The target was the pesticin C-terminus-like muramidase of Bilophila wadsworthia, possibly a single domain of it: MAIAMEFIRNFLKKWETRQLIGYIPCEKRNYRGAPGEGFEPIGQSGVTIATGLDLGQQTRGSLIRYGIVGTLFEKLSPYLEKTRYRAIDALRERTLAVTDEECTLIDDLVHADYVRQA

The starting design was a 73-residue minibinder: LKELLKWLKRVYKKAKKEYEFDRAYLKGLPPPDDPDAYPPPEDREAIYEIYQLIKKDLKFMEKLMKEFEKELA

The predicted pose of the binder on its target:
Amino acid sequence: MAIAMEFIRNFLKKWETRQLIGYIPCEKRNYRGAPGEGFEPIGQSGVTIATGLDLGQQTRGSLIRYGIVGTLFEKLSPYLEKTRYRAIDALRERTLAVTDEECTLIDDLVHADYVRQA
Amino acid sequence: LKELLKWLKRVYKKAKKEYEFDRAYLKGLPPPDDPDAYPPPEDREAIYEIYQLIKKDLKFMEKLMKEFEKELA
């Protein structure tokens, strides 16, 4: 069992915060692209992915600064700087889905950028 | 150990719901009536990749739960 209570705790934390499908924080329940209405975005929320990266608060420049390039950059681009009902429209038009590897890369790059600026 | 098992069971339940939704979609069955389930991506290949990742993690969690319950018995 020593494989590692730390590994197991990190695995569980990742699963609780893991967002492979883009969503928008909303009143009562989050919007994940389902058909229907009644979703009220909280504040200036945009499409959120991975461990809390809110793309509505990101620009092409910030993604480049993180080192997000290539296919992943193109996947995230439609949601940049879109908040509230603009984010809902974008997510309704196209579901955002990332692989587990892409999710880990996003988390790693954003964390590395945070450490660089500290 | 008991608190970690409780936590593992919560995560397992969440992951199982997501798995069953994706599985139904891939099999052409109606999705479960679950307001917290997110819609599948339009691309079946992306859904299949996510489904496989969840499936692998569910198996790992099932193994862990068995081991923890055995130690607590």

The site combined a helical stretch of the target, including Ile8, Phe11, Leu12, Trp15 and Glu16, with mostly loop residues at Arg18 to Ile21, Arg32 to Ala34 and around Thr95. The binder, two helices joined by a loop, began as the current lead without a reliably predicted position on the target. All structures and outcomes here were computed, and none was measured in an experiment.

## Variant 1: positions 8, 60, 67 and 68

For Leu8→Asn in the binder's first helix, with Phe60→Ile, Glu67→Met and Phe68→Asp in its second, the model predicted impaired binding. Neither design had a dependable pose, so contacts could not explain the loss. Making two large hydrophobic residues polar may have weakened helix packing.

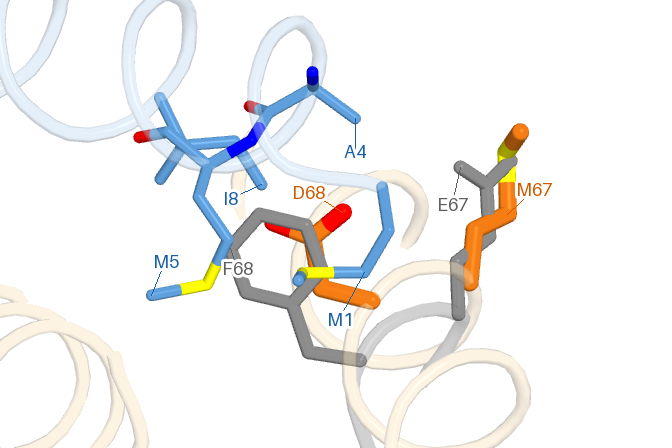
Phe68→Asp and Glu67→Met are overlaid near target Met1, Ala4, Met5 and Ile8, with old side chains gray, new ones orange and target residues blue. In every panel, a dashed line is a polar contact in that particular model; only those that persist from model to model count as bonds in the text.

## Variant 2: position 50

Ile50→Thr was evaluated, and the computed verdict was neutral. This smaller, more polar side chain in the second helix left the binder's placement as uncertain as before, and it was not kept.

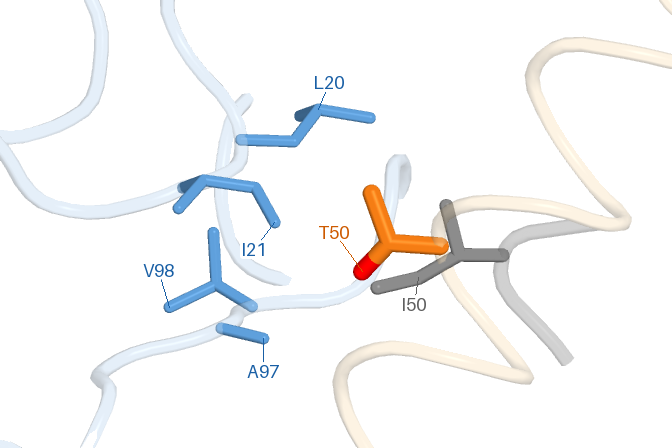
Ile50→Thr is shown with target Leu20, Ile21, Ala97 and Val98.

## Variant 3: position 39

Pro39→Phe, in the binder's loop, was modelled as a probable wash. The new ring only grazed target Thr95, apparently too little contact to matter, and proline stayed.

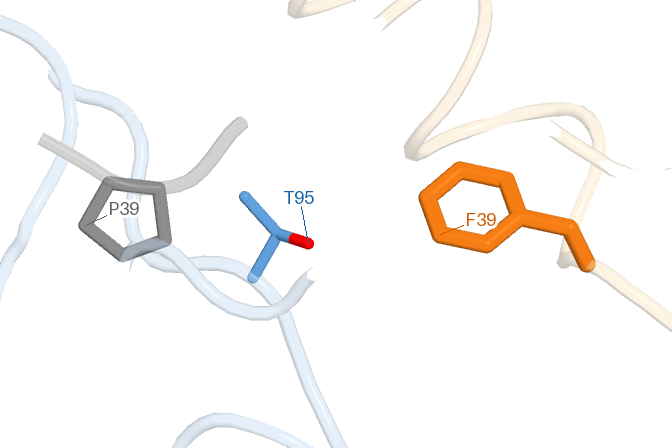
Pro39→Phe is overlaid beside target Thr95.

## Variant 4: position 38

Tyr38→Asp, when placed in the current lead, seemed inconsequential for predicted binding. The binder found no settled position with either an aromatic ring or a short acid at this loop site, and tyrosine was retained.

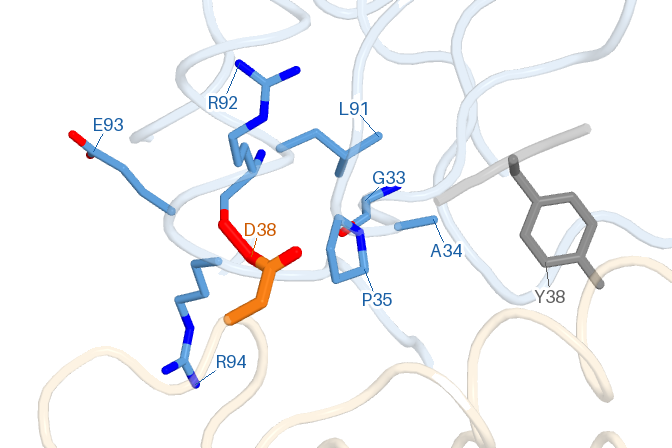
Tyr38→Asp is overlaid near target Gly33 to Pro35 and Leu91 to Arg94.

## Variant 5: positions 10, 38, 41 and 57

Had the binder taken on Arg10→Glu, Tyr38→Asn, Pro41→Phe and Asp57→Val, the expected result would have been a loss of binding. The set reversed a charge in the first helix, removed a ring from the loop and made the second helix more hydrophobic. Without a reliable pose, the cause remained unclear.

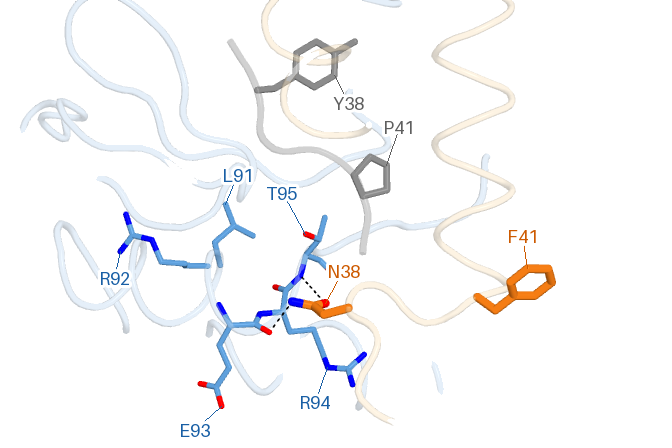
Tyr38→Asn and Pro41→Phe are overlaid beside target Leu91 to Thr95.

## Variant 6: positions 7 and 50

The prediction for Trp7→Val with Ile50→Met was impaired binding. The first helix lost a bulky ring and the second gained a more flexible side chain, but neither design docked clearly enough to show which mattered.

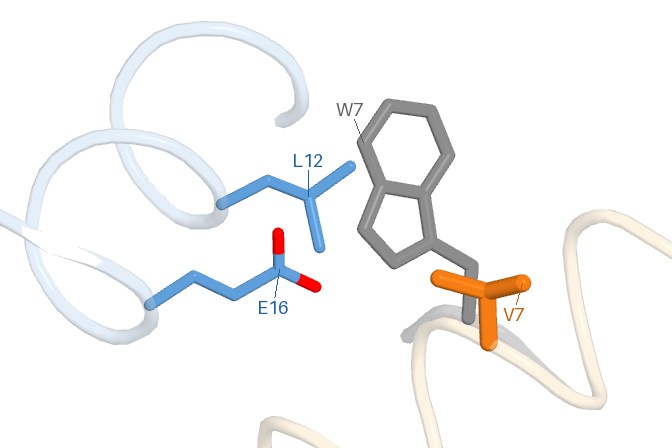
Trp7→Val is overlaid near target Leu12 and Glu16.

## Variant 7: positions 41 and 61

Pro41→Met and Met61→Thr, both in the second helix, were evaluated together, and the computed verdict was a loss. Threonine generally suits helices less well than methionine, though there were no trustworthy contacts to explain the result.

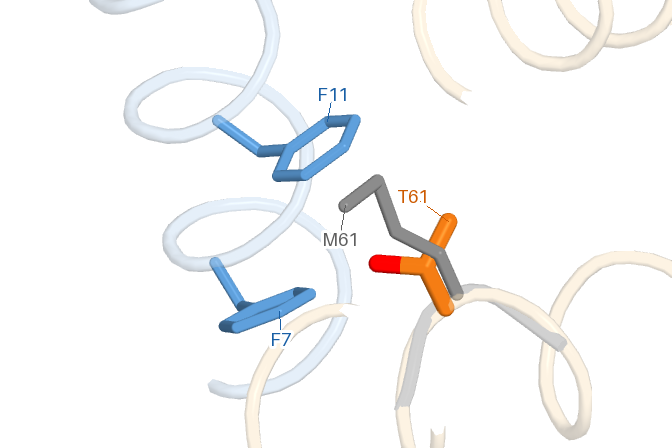
Met61→Thr is overlaid near target Phe7 and Phe11.

## Variant 8: position 7

Trp7→Arg was modelled as a probable improvement. The binder now took a defined pose, with Arg7 of its first helix lying against target Leu12 and forming a salt bridge to target Glu16. Arginine plausibly suited this spot because its hydrocarbon stem could cover the leucine while its charged tip reached the acid. Valine, tried here alongside another substitution, offered no such pairing. This variant became the current lead.

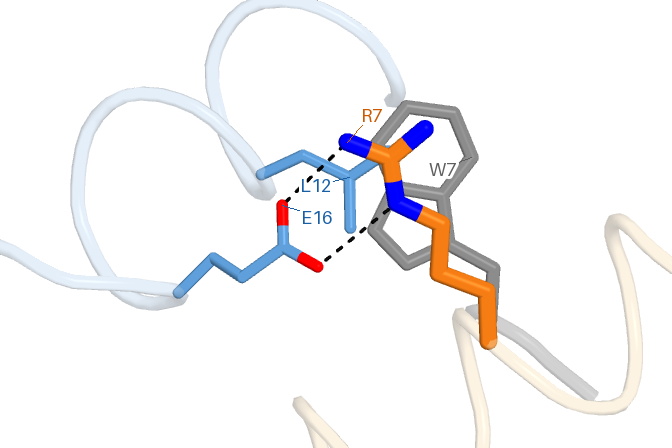
Trp7→Arg is overlaid near target Leu12 and Glu16.

## Variant 9: positions 40, 42, 43 and 47

Pro40→Glu, Glu42→Gln, Asp43→Gln and Ile47→Ser, when placed in the current lead, seemed strongly unfavorable to predicted binding. Early in the binder's second helix, Glu42 and Asp43 had formed salt bridges with target Arg94, and Asp43 had also hydrogen-bonded to the backbone of target Thr95. Binder Ile47 had rested on target Ile21 and Thr95, while the loop's Pro40 only brushed target Glu93.

The variant had no reliable pose. Neutralizing the acids and removing a hydrophobic contact were both plausible causes, but could not be separated.

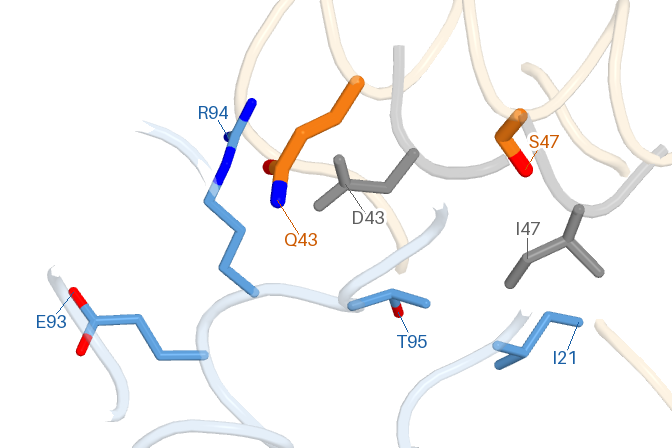
Asp43→Gln and Ile47→Ser are overlaid near target Ile21, Glu93, Arg94 and Thr95.

## Variant 10: position 54

Had the binder adopted Ile54→Ala, the expected result would have been weaker binding. Ile54, in the second helix, had leaned on target Trp15, and with alanine the pose became uncertain. A lone methyl group was probably too small to supply the packing needed here.

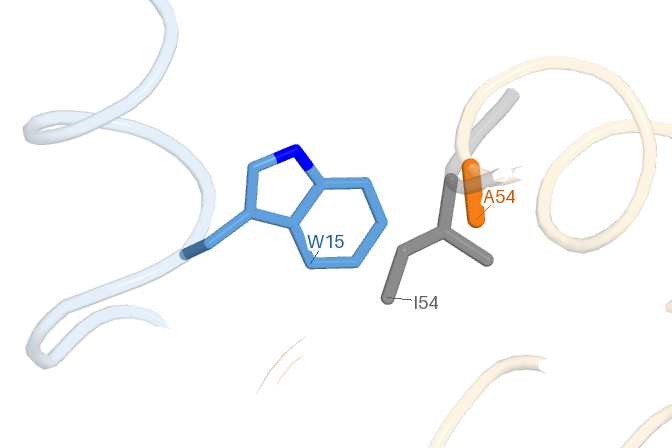
Ile54→Ala is shown with target Trp15.

## Variant 11: positions 15 and 53

For Ala15→Val with Leu53→Lys, the model predicted greatly impaired binding. Both original residues, one on each binder helix, had touched target Trp15, and the variant could no longer be placed with confidence. Adding bulk and charge around that ring at once may have disrupted this particular pose, though neither substitution was tested alone.

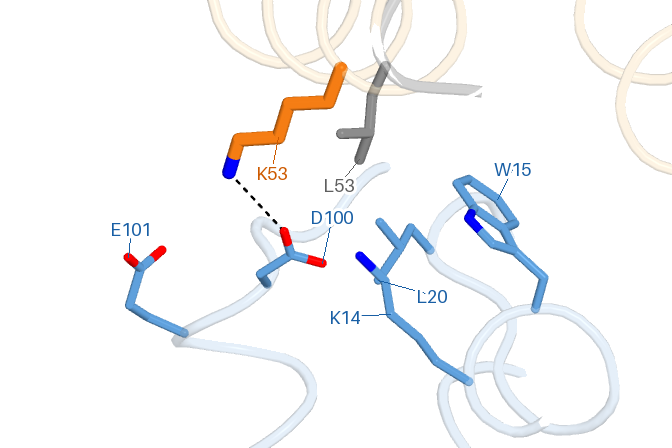
Leu53→Lys is shown with target Lys14, Trp15, Leu20, Asp100 and Glu101.

## Variant 12: positions 15, 22, 25 and 40

Ala15→Val, Asp22→Leu and Tyr25→Glu in the first helix were evaluated with Pro40→Ser in the loop, and the computed verdict was a gain. Binder Leu22 packed against target Ile21, which aspartate had hardly reached, and Val15 kept the contact with target Trp15. Binder Glu25 gave up tyrosine's packing on target Gly33 to Pro35, but retained a hydrogen bond to target Thr95 and lay against it. Ser40 made no lasting contact.

The pose also shifted. Binder Leu4, Arg7 and Glu18 gained packing on target Leu12, Glu16 and Gln19, respectively, while binder Leu8, Val11 and Ile50 left target Ile8, Phe11 and Ile21. The hydrophobic match at position 22 may have helped, but the gain belonged to the whole set, and all four substitutions entered the current lead.

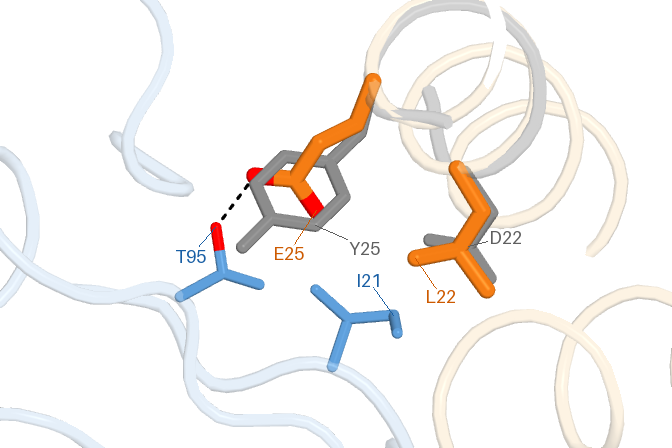
Tyr25→Glu and Asp22→Leu are overlaid near target Ile21 and Thr95.

## Variant 13: position 57

Asp57→Thr, in the second helix, came out of the prediction as a probable wash. Threonine preserved the packing on target Phe11 and Trp15 but lost the salt bridge to target Lys14 and the hydrogen bond to Trp15. Binder Arg7 and Met61 also stopped packing against target Glu16 and Trp15, respectively. Aspartate's polar contacts therefore appeared to add little, although it stayed in the current lead.

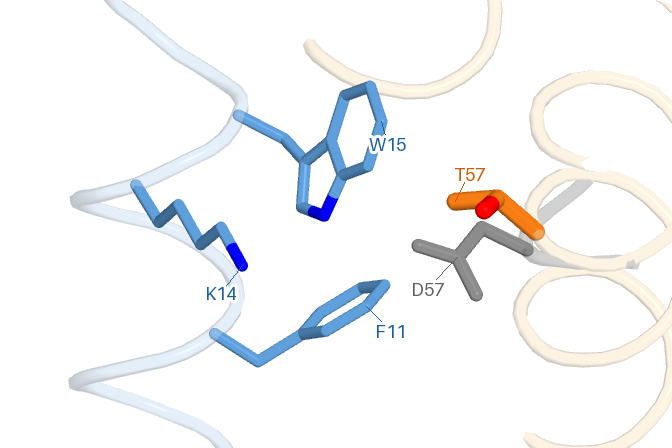
Asp57→Thr is shown with target Phe11, Lys14 and Trp15.

## Variant 14: positions 22, 25, 38 and 43

Leu22→Met, Glu25→Tyr, Tyr38→Asn and Asp43→Gly together seemed highly unfavorable to predicted binding. Binder Met22 still met target Ile21, and Tyr25 touched target Thr95 without the hydrogen bond. Binder Asn38 exchanged packing on target Arg94 for a hydrogen bond to the backbone of target Glu93, and Gly43 lost the salt bridge to that arginine.

Further away, binder Glu18 let go of target Gln19 and Leu20, and binder Lys14 moved its hydrogen bond from the backbone of target Arg18 to that of Glu16. As in variant 9, a weaker hold on target Arg94 was a possible cause, and glycine may also have loosened the second helix.

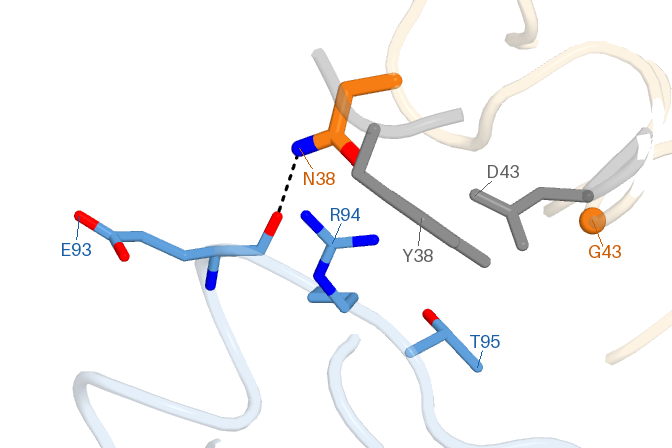
Tyr38→Asn and Asp43→Gly are shown with target Glu93, Arg94 and Thr95.

## Variant 15: positions 8 and 53

With Leu8→Thr and Leu53→Lys in the binder, the expected result was an improvement in binding. Each new residue kept its predecessor's partner, Thr8 against target Leu12 and Lys53 against target Asp100. Binder Tyr38 gained a hydrogen bond to target Thr95, while binder Leu4 and Met61 lost contact with target Leu12 and Trp15, respectively. The salt bridge from binder Asp57 to target Lys14 also disappeared.

Lysine may have suited an acidic neighbor better than leucine did, although no salt bridge was seen and its effect was not isolated. Both substitutions joined the current lead. It now held Val15 and Lys53, the pair that had fared so poorly in variant 11, which suggested that their effect depended on the surrounding sequence and pose.

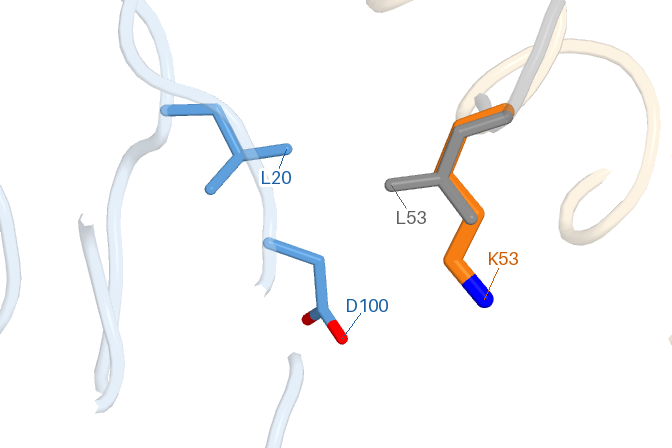
Leu53→Lys is shown with target Leu20 and Asp100.

## Variant 16: positions 17 and 38

The model's output for Lys17→Gly with Tyr38→Ile was impaired binding. Binder Lys17 had only skimmed target Arg32, whereas Tyr38 had lain across target Arg94 and Thr95 and hydrogen-bonded to the latter's backbone and side chain. Neither replacement held a steady contact. Losing the tyrosine's ring and hydroxyl probably mattered more in a docked binder than it had in variant 4, though glycine could also have destabilized the first helix.

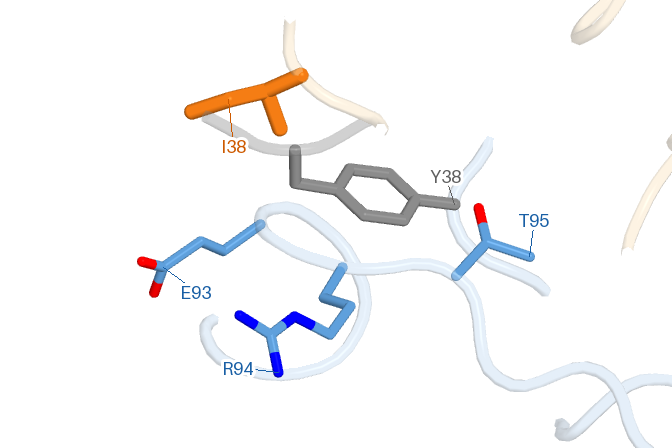
Tyr38→Ile is shown with target Glu93, Arg94 and Thr95.

## Variant 17: position 18

Glu18→Leu was evaluated alone, and the computed verdict was a loss. From the first helix, glutamate had packed against target Gln19 and Ile21 and hydrogen-bonded to the backbone of target Leu20 and Ile21. Leucine, whose side chain cannot make such bonds, touched target Arg32 instead.

Binder Lys14 also lost its bond to the backbone of target Arg18, binder Ile54 moved from target Leu20 to Trp15, and binder Lys53 picked up Leu20. The new packing apparently could not replace polar recognition of this loop's backbone.

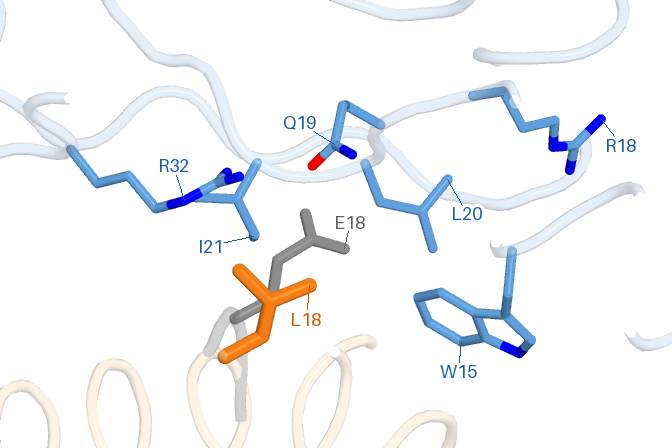
Glu18→Leu is shown with target Trp15, Arg18 to Ile21 and Arg32.

## Variant 18: position 64

Leu64→Ile, late in the second helix, was modelled as a probable impairment, and a large one. Leucine had rested on target Ile8. Isoleucine kept that partner and added target Ala4 and Phe7, while binder Phe68 reached target Met1. The contacts thus did not explain the loss, although branching close to the backbone may have strained the helix or its fit.

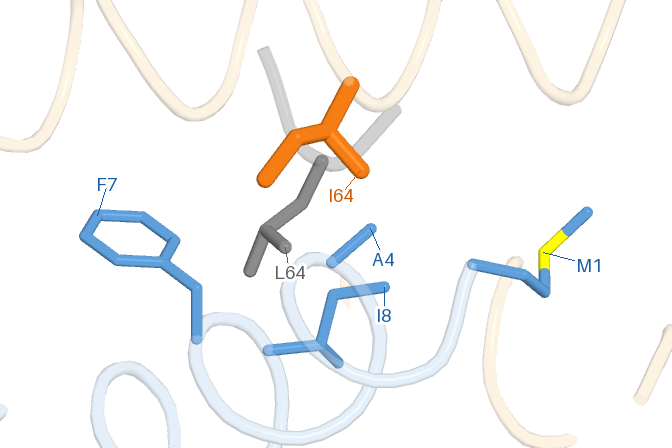
Leu64→Ile is shown with target Met1, Ala4, Phe7 and Ile8.

## The resulting design

The best design was variant 15, which had a confidently modelled interface and was predicted to bind far better than the start. It carried Trp7→Arg, Leu8→Thr, Ala15→Val, Asp22→Leu, Tyr25→Glu, Pro40→Ser and Leu53→Lys.

Its sequence was: LKELLKRTKRVYKKVKKEYEFLRAELKGLPPPDDPDAYPSPEDREAIYEIYQKIKKDLKFMEKLMKEFEKELA

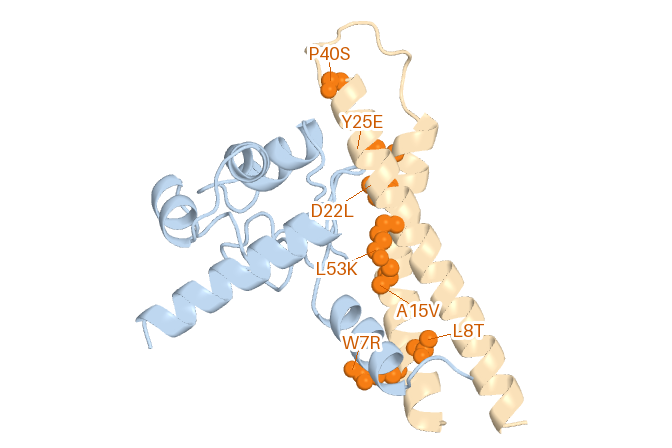
The whole final complex is shown with the target pale blue, the binder pale orange and side chains that differ from the start as orange spheres.

## What the predictions favored

On the binder's first helix, the predictions favored arginine at position 7, spanning target Leu12 and Glu16, and glutamate at 18, accepting hydrogen bonds from the backbone of target Leu20 and Ile21. Single substitutions supported both. Leucine at 22, against target Ile21, was supported only as part of a group. Binder Arg10, Val11, Lys14 and Phe21 also lined the final interface, but were never varied individually.

Around target Arg94 and Thr95, the favored arrangement was a hydrogen-bonding glutamate at binder position 25, tyrosine at 38 and an acid at 43, all inferred from combined substitutions. Further along, the second helix laid Ile50 and Ile54 against target Leu20, Lys53 against target Asp100, and Phe60, Met61, Leu64 and Phe68 over the hydrophobic patch around target Ile8 and Phe11. Position 57 accepted either aspartate or threonine, both of which packed on target Phe11 and Trp15.

The predictions argued against shrinking binder Ile54 to alanine, making position 18 hydrophobic, or stripping away the partners of target Arg94. They also strongly preferred leucine to isoleucine at binder position 64, where a conservative substitution added contacts yet sharply reduced predicted binding.